The target is an NlpC/P60 family protein from Comamonadaceae. Its site combines a helix bearing an exposed tryptophan with nearby loops, some rich in acidic residues and others in hydrophobic ones. The binder, a 64-residue minibinder, meets this surface with its third and fourth helices.

Target sequence: MGMDEMLRRAQAYVGLPYLDGEFDCADLAVKVQWELWDRLVTLPLHRRRPMGARGQAAQIRALRDELADRIEAPQTGCGVLLLTADDAGAELWHIGTVFQSAGETWVLHNSHALGSAHLQRLADLRRRGMRVEGFYQWREAL

Starting binder sequence: SDEEFVARVDRMTDDEAVAELKDIKRRHGAAAFKRAIDAIMDEGGVSGVRRLTQLVRIYLEENR

This is the structural model for those sequences.
Amino acid sequence: MGMDEMLRRAQAYVGLPYLDGEFDCADLAVKVQWELWDRLVTLPLHRRRPMGARGQAAQIRALRDELADRIEAPQTGCGVLLLTADDAGAELWHIGTVFQSAGETWVLHNSHALGSAHLQRLADLRRRGMRVEGFYQWREAL
Amino acid sequence: SDEEFVARVDRMTDDEAVAELKDIKRRHGAAAFKRAIDAIMDEGGVSGVRRLTQLVRIYLEENR
């Protein structure tokens, strides 16, 4: 499947709602990994849904250390961890899925701030103040 | 049907659903297991994703 085809398939997710406690940035990543690459990835099991951005950040941090391998450069299908800050200056972690096309890095992510899934260029996310913590290859759960 | 399967899984506890998925894989193989996962993902809507992730995590912890 070509790179332009994968980016086109990524656009099909645009507009899926952000539903706090039900369908957040990590849930979109799980859905996309399965549907596009037959890759089953997981979240840490705490028996409760993450609450708000801080709960989500804690879950993402745990996921990074146990369920993925850090890689040097973005590749289509890898995860990207993005950092921003809340009004109190606390670090907020966000996750997206990378799509490379025509020399650009695109990120599909379900954004709490925007209320839904968006496909945006990484350069645009950086200009808006998000920083890349790293790129990650998901380990398959099964 | 996929709808009937997903409705049945929705009524199960997490432990029962994990046992069902294990049984499908054991009895009917990887292709049937994949179809079961597809059904949960497709028929469950966005809520199916969270449920599936939780079931898979439990499955992994039991098989460490």

Every structure and binding outcome described here is predicted by computation, and none is measured. Each step makes one or more swaps in the best design so far, and only improvements are carried forward.

Step 1. Binder K34, in helix 3, lies against target W34 and forms a salt bridge with target D38. What does K34→W do?

Result: The swap is expected to hurt badly and is dropped. The binder can no longer be placed reliably, so there are no new contacts to interpret. The bulky ring, the lost positive charge or both may be responsible.

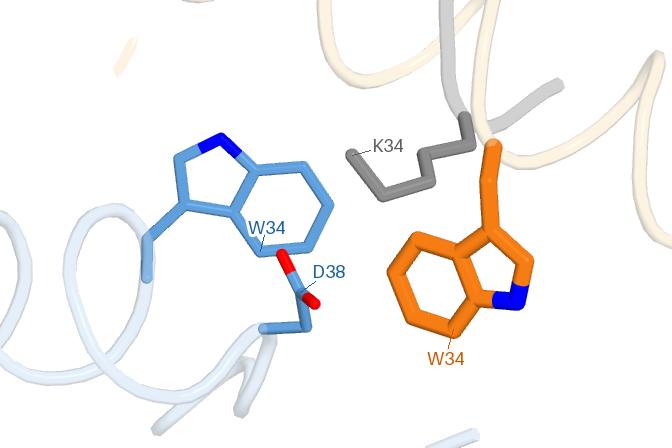
Binder swap K34→W, with the old side chain in gray, the new one in orange, and target W34 and D38 in blue. Throughout, dashed lines are the polar contacts of just the one model drawn; the text goes by what most predictions agree on, which may be fewer bonds.

Step 2. Binder D42, in helix 3, sits close to target E35. How does the design fare with D42→S?

Result: This is expected to help, and S42 is kept. The serine only grazes target E35, so the benefit probably comes from removing repulsion between two negative charges.

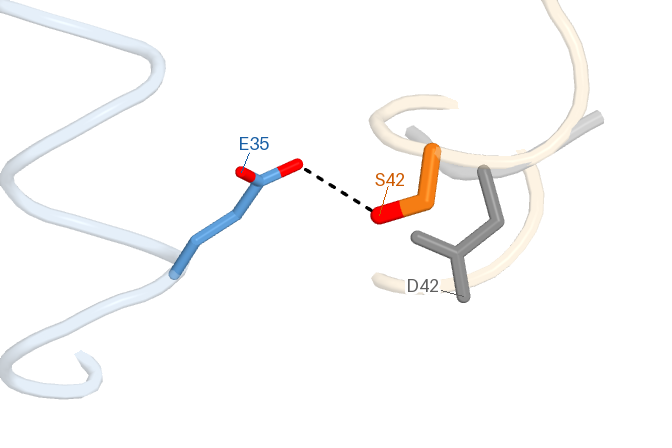
Binder swap D42→S beside target E35.

Step 3. Binder D38, in helix 3, touches and hydrogen-bonds to target W34. Binder R50, in helix 4, forms salt bridges with target D24 and D27 and hydrogen bonds with the backbone of target G21 and E22. What follows from D38→E + R50→Q?

Result: The pair is expected to hurt and is set aside. Binder E38 loses the hydrogen bond and comes near the like charge of target D38. Q50 still bonds to the target E22 backbone but makes no salt bridges. Either change could explain the decline.

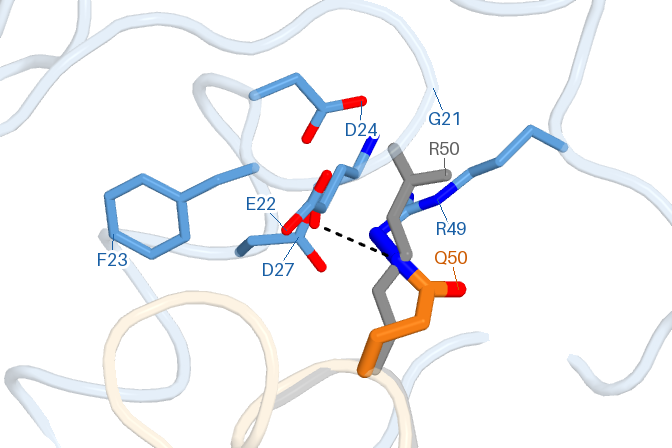
Binder swap R50→Q with target G21, E22, F23, D24, D27 and R49.

Step 4. Binder R50 pairs with target D24 and D27 while lying near the positive target R49. What happens with R50→K?

Result: Little change is expected, and arginine stays. Lysine keeps both salt bridges but gives up the backbone hydrogen bonds, which suggests that charge matters more here than those bonds.

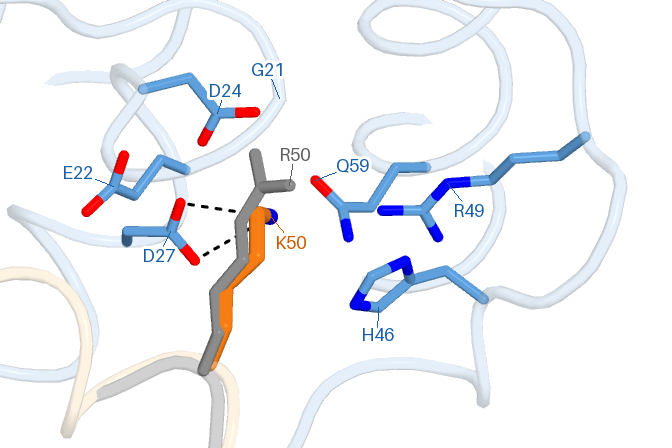
Binder swap R50→K among target residues including G21, E22, D24, D27 and R49.

Step 5. Binder R57, in helix 4, rests on target P44 and L45 and forms a salt bridge with target E66. What is the effect of R57→T?

Result: Predicted binding is about the same, so the swap is not kept. Threonine retains only the contact with target L45, implying that this bridge to E66 is dispensable. Elsewhere, binder R50 trades its bridges to target D24 and D27 for one to E22, and binder M41 gains a backbone hydrogen bond to target K31, so gains may also offset losses.

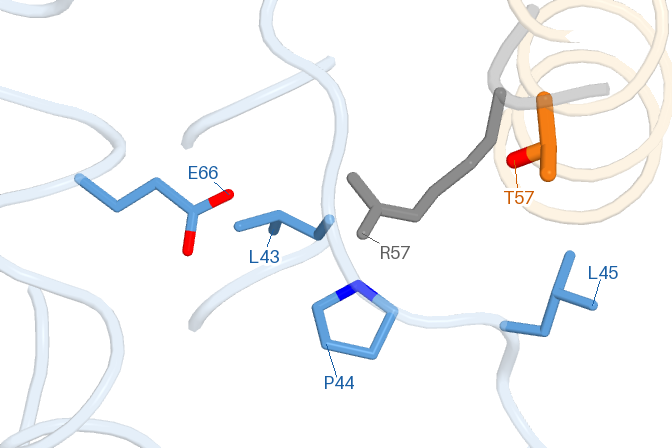
Binder swap R57→T with target L43, P44, L45 and E66.

Step 6. Binder D38 leans on target W34 and hydrogen-bonds to it. How does D38→N compare?

Result: It is expected to make no real difference, and aspartate remains. Asparagine, similar in size but neutral, preserves both interactions, so the negative charge appears unnecessary.

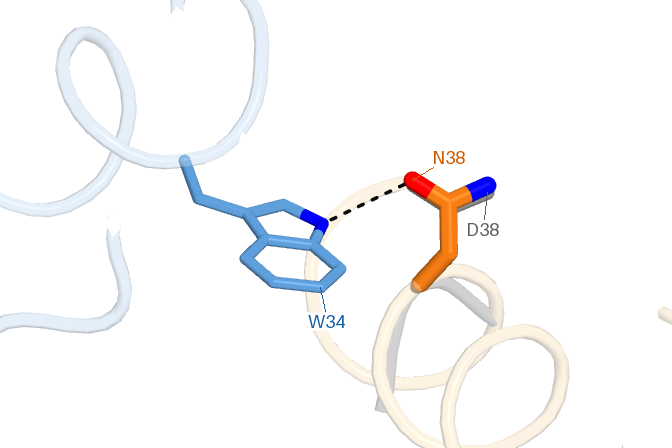
Binder swap D38→N next to target W34.

Step 7. Binder I37, in helix 3, contacts target W34 and L40, while binder L52, in helix 4, just brushes target L40. What comes of I37→L + L52→V?

Result: Together they are expected to be neutral, and neither is adopted. L37 keeps target W34 but loses L40, and V52 remains at the edge of contact. Both swaps preserve hydrophobic character, which may be why the pair is tolerated.

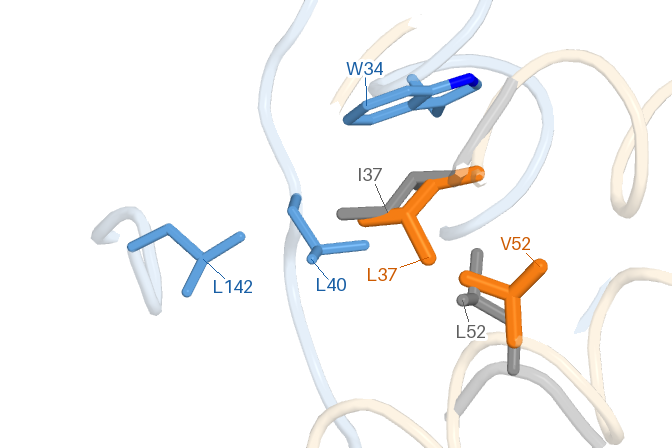
Binder swaps I37→L + L52→V with target W34, L40 and L142.

Step 8. Binder L52 makes only a glancing contact with target L40. What does L52→P do?

Result: Proline is expected to hurt, so leucine stays. P52 has no stable target contact, and binder M41 loses target K31, though binder V46 gains target L16. Proline lacks the backbone NH that a helix uses for hydrogen bonding, so it probably distorts helix 4 in a way valine does not.

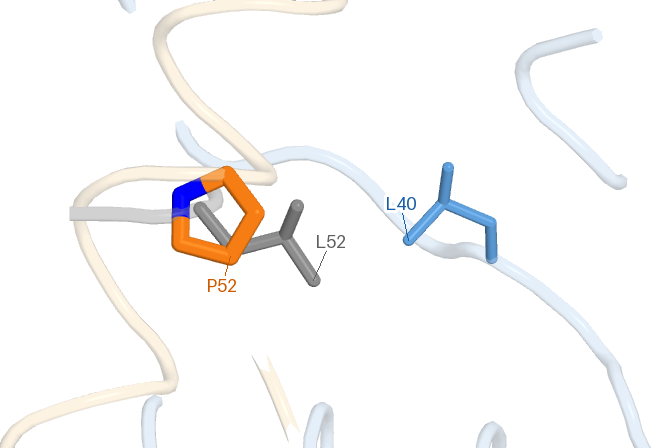
Binder swap L52→P near target L40.

Step 9. Binder M41, in helix 3, nestles against K31 and W34 of the target helix. How does M41→F turn out?

Result: It is expected to hurt severely and is discarded. Phenylalanine keeps both contacts and adds target V30, while binder S47 stops packing against target E22. These contacts do not explain so large a decline, though a rigid ring may fit less well than flexible methionine.

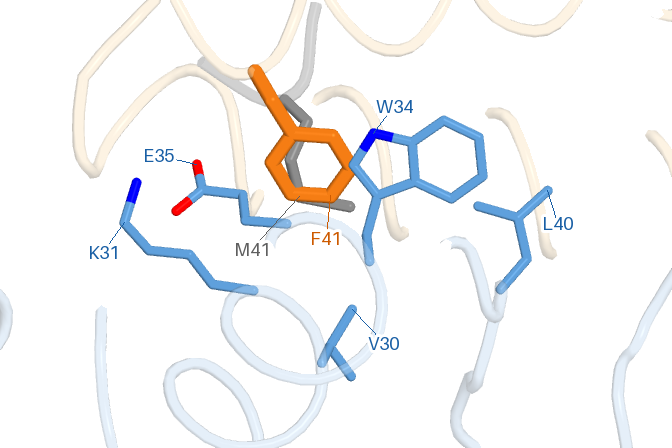
Binder swap M41→F with target V30, K31, W34, E35 and L40.

Step 10. Binder R50 reaches target D24 and D27 and the backbone of target G21 and E22. What is the outcome of R50→E?

Result: Reversing the charge is expected to hurt greatly, and arginine is retained. Glutamate loses the salt bridges and hydrogen bonds and merely skims target G21, D27 and R47. Binder T53 and V56 also lose contact with target T42. Repulsion from the target's acidic patch is the likely cause.

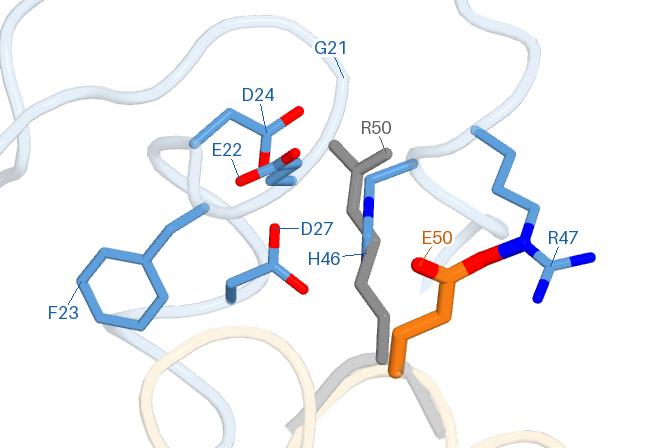
Binder swap R50→E among target residues including G21, E22, D24, D27 and R47.

Step 11. Besides its polar interactions, binder R50 lies along target G21, E22, D27 and R49. What happens with R50→L?

Result: This swap is expected to hurt and is not kept. Leucine touches only target R49. The variants at this position suggest an order set by charge: positive does best, neutral worse and negative worst.

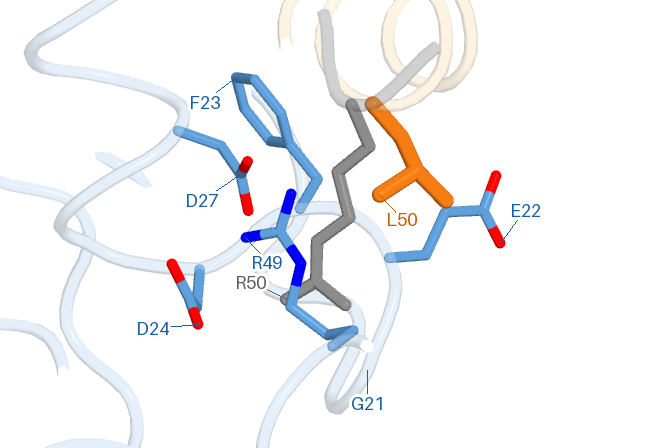
Binder swap R50→L with target G21, E22, F23, D24, D27 and R49.

Step 12. Binder A30, in helix 3, has no lasting target contact, while binder R57 meets target P44, L45 and E66. How does the design respond to A30→N + R57→Q?

Result: The pair is expected to help, and both swaps join S42 in the best design so far. N30 likewise makes no lasting contact, while Q57 exchanges the arginine's contacts for a hydrogen bond to the backbone of target L43. An amide suits exposed loop backbone, making this a plausible source of the gain, but neither swap is tested alone.

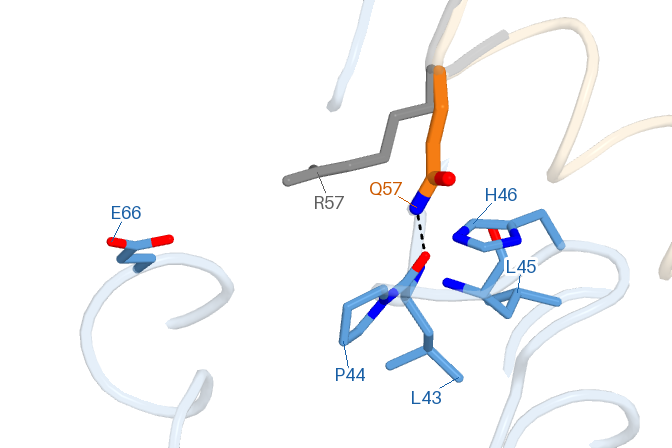
Binder swap R57→Q with target L43, P44, L45, H46 and E66.

Step 13. The short side chain of binder D38 hydrogen-bonds to target W34. What does D38→Y bring?

Result: Tyrosine is expected to hurt and is left out. It lies against target W34 and E35 without that hydrogen bond. Elsewhere, binder V49 loses target V30, and binder R50 shifts a salt bridge from target D24 to E22. The missing bond or the added bulk may be the cause.

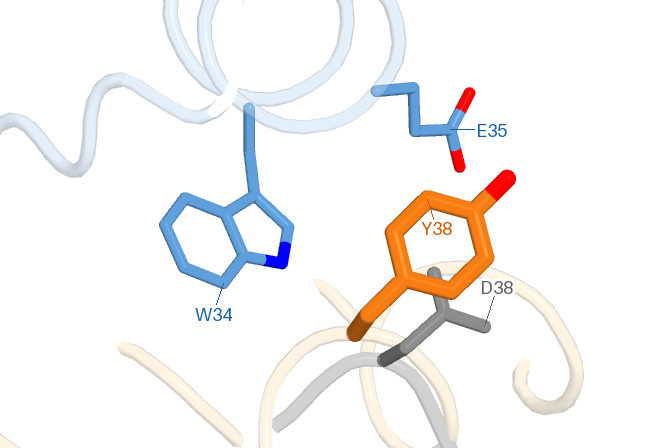
Binder swap D38→Y beside target W34 and E35.

Step 14. Binder S47, in helix 4, touches target E22 and hydrogen-bonds to it. What is the effect of S47→E?

Result: The change is expected to hurt, so serine stays. Glutamate replaces the hydrogen bond with a negative charge near target E22, and binder R50 loses its bridges to target D24 and D27. Repulsion probably unsettles the fit against the acidic patch.

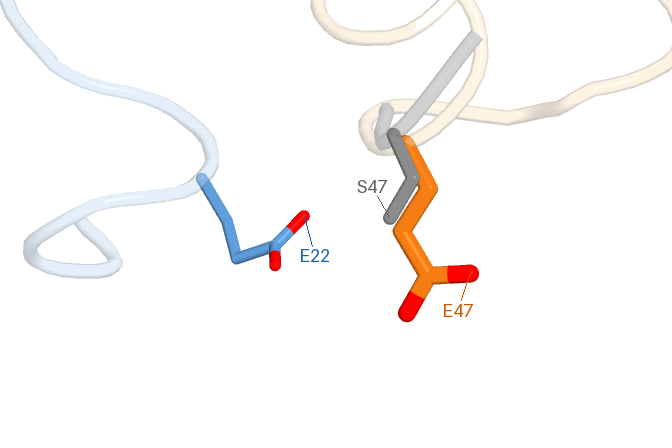
Binder swap S47→E next to target E22.

Step 15. Binder Y59, in helix 4, rests against L142 at the target's C-terminus. How does Y59→W fare?

Result: Tryptophan is expected to help and is carried forward. It also rests on target L142, and its larger ring may cover the leucine better. Binder F33 shifts from target L142 to L40 and binder R64 gains a salt bridge with target E66, while binder M41 and V49 lose target K31 and F23, respectively. The benefit could therefore be partly indirect.

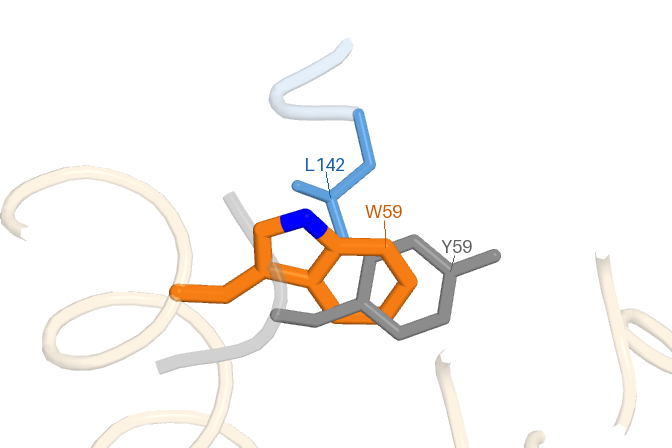
Binder swap Y59→W beside target L142.

Step 16. Binder D38 still sits against target W34 and hydrogen-bonds to it. What follows from D38→T?

Result: No clear change is expected, and aspartate stays. Like asparagine, threonine keeps the hydrogen bond, which seems to be the useful feature here. Binder K34 loses its bridge to target D38, binder S47 its bond to target E22, and binder F33 its contact with target L40, suggesting that none of these is indispensable.

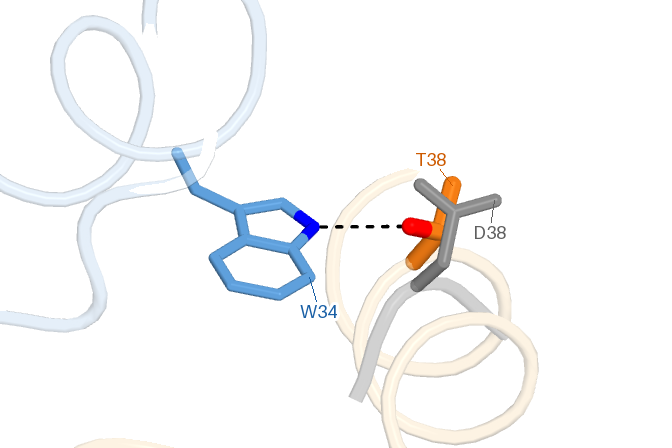
Binder swap D38→T next to target W34.

The best design overall comes from step 15 and carries A30→N + D42→S + R57→Q + Y59→W. It is predicted to bind far better than the starting design, and its interface is modelled with confidence.

Final binder sequence: SDEEFVARVDRMTDDEAVAELKDIKRRHGNAAFKRAIDAIMSEGGVSGVRRLTQLVQIWLEENR

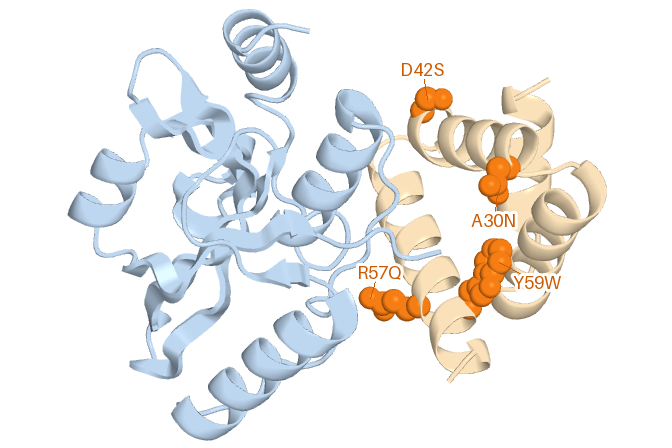
The whole final complex, with the target in pale blue, the binder in pale orange and the side chains that differ from the start as orange spheres.

Around target W34, the predictions favor lysine at binder position 34, an aliphatic side chain at 37, methionine at 41 and a short hydrogen-bonding residue such as aspartate, asparagine or threonine at 38. Beside target E35, they prefer neutral serine to aspartate at binder position 42.

At the acidic patch of target E22, D24 and D27, they favor arginine or lysine at binder position 50, with serine at 47. Further along helix 4, hydrophobic binder V56, W59 and L60 cover target L40, A141 and L142, with tryptophan preferred to tyrosine at 59. Binder Q57 hydrogen-bonds to target T42 and the L43 backbone, although its predicted benefit is seen only together with binder N30.

The predictions argue against aromatic bulk at binder positions 34, 38 and 41, negative charge at 42, 47 and especially 50, a neutral residue at 50, and proline within the helix at 52.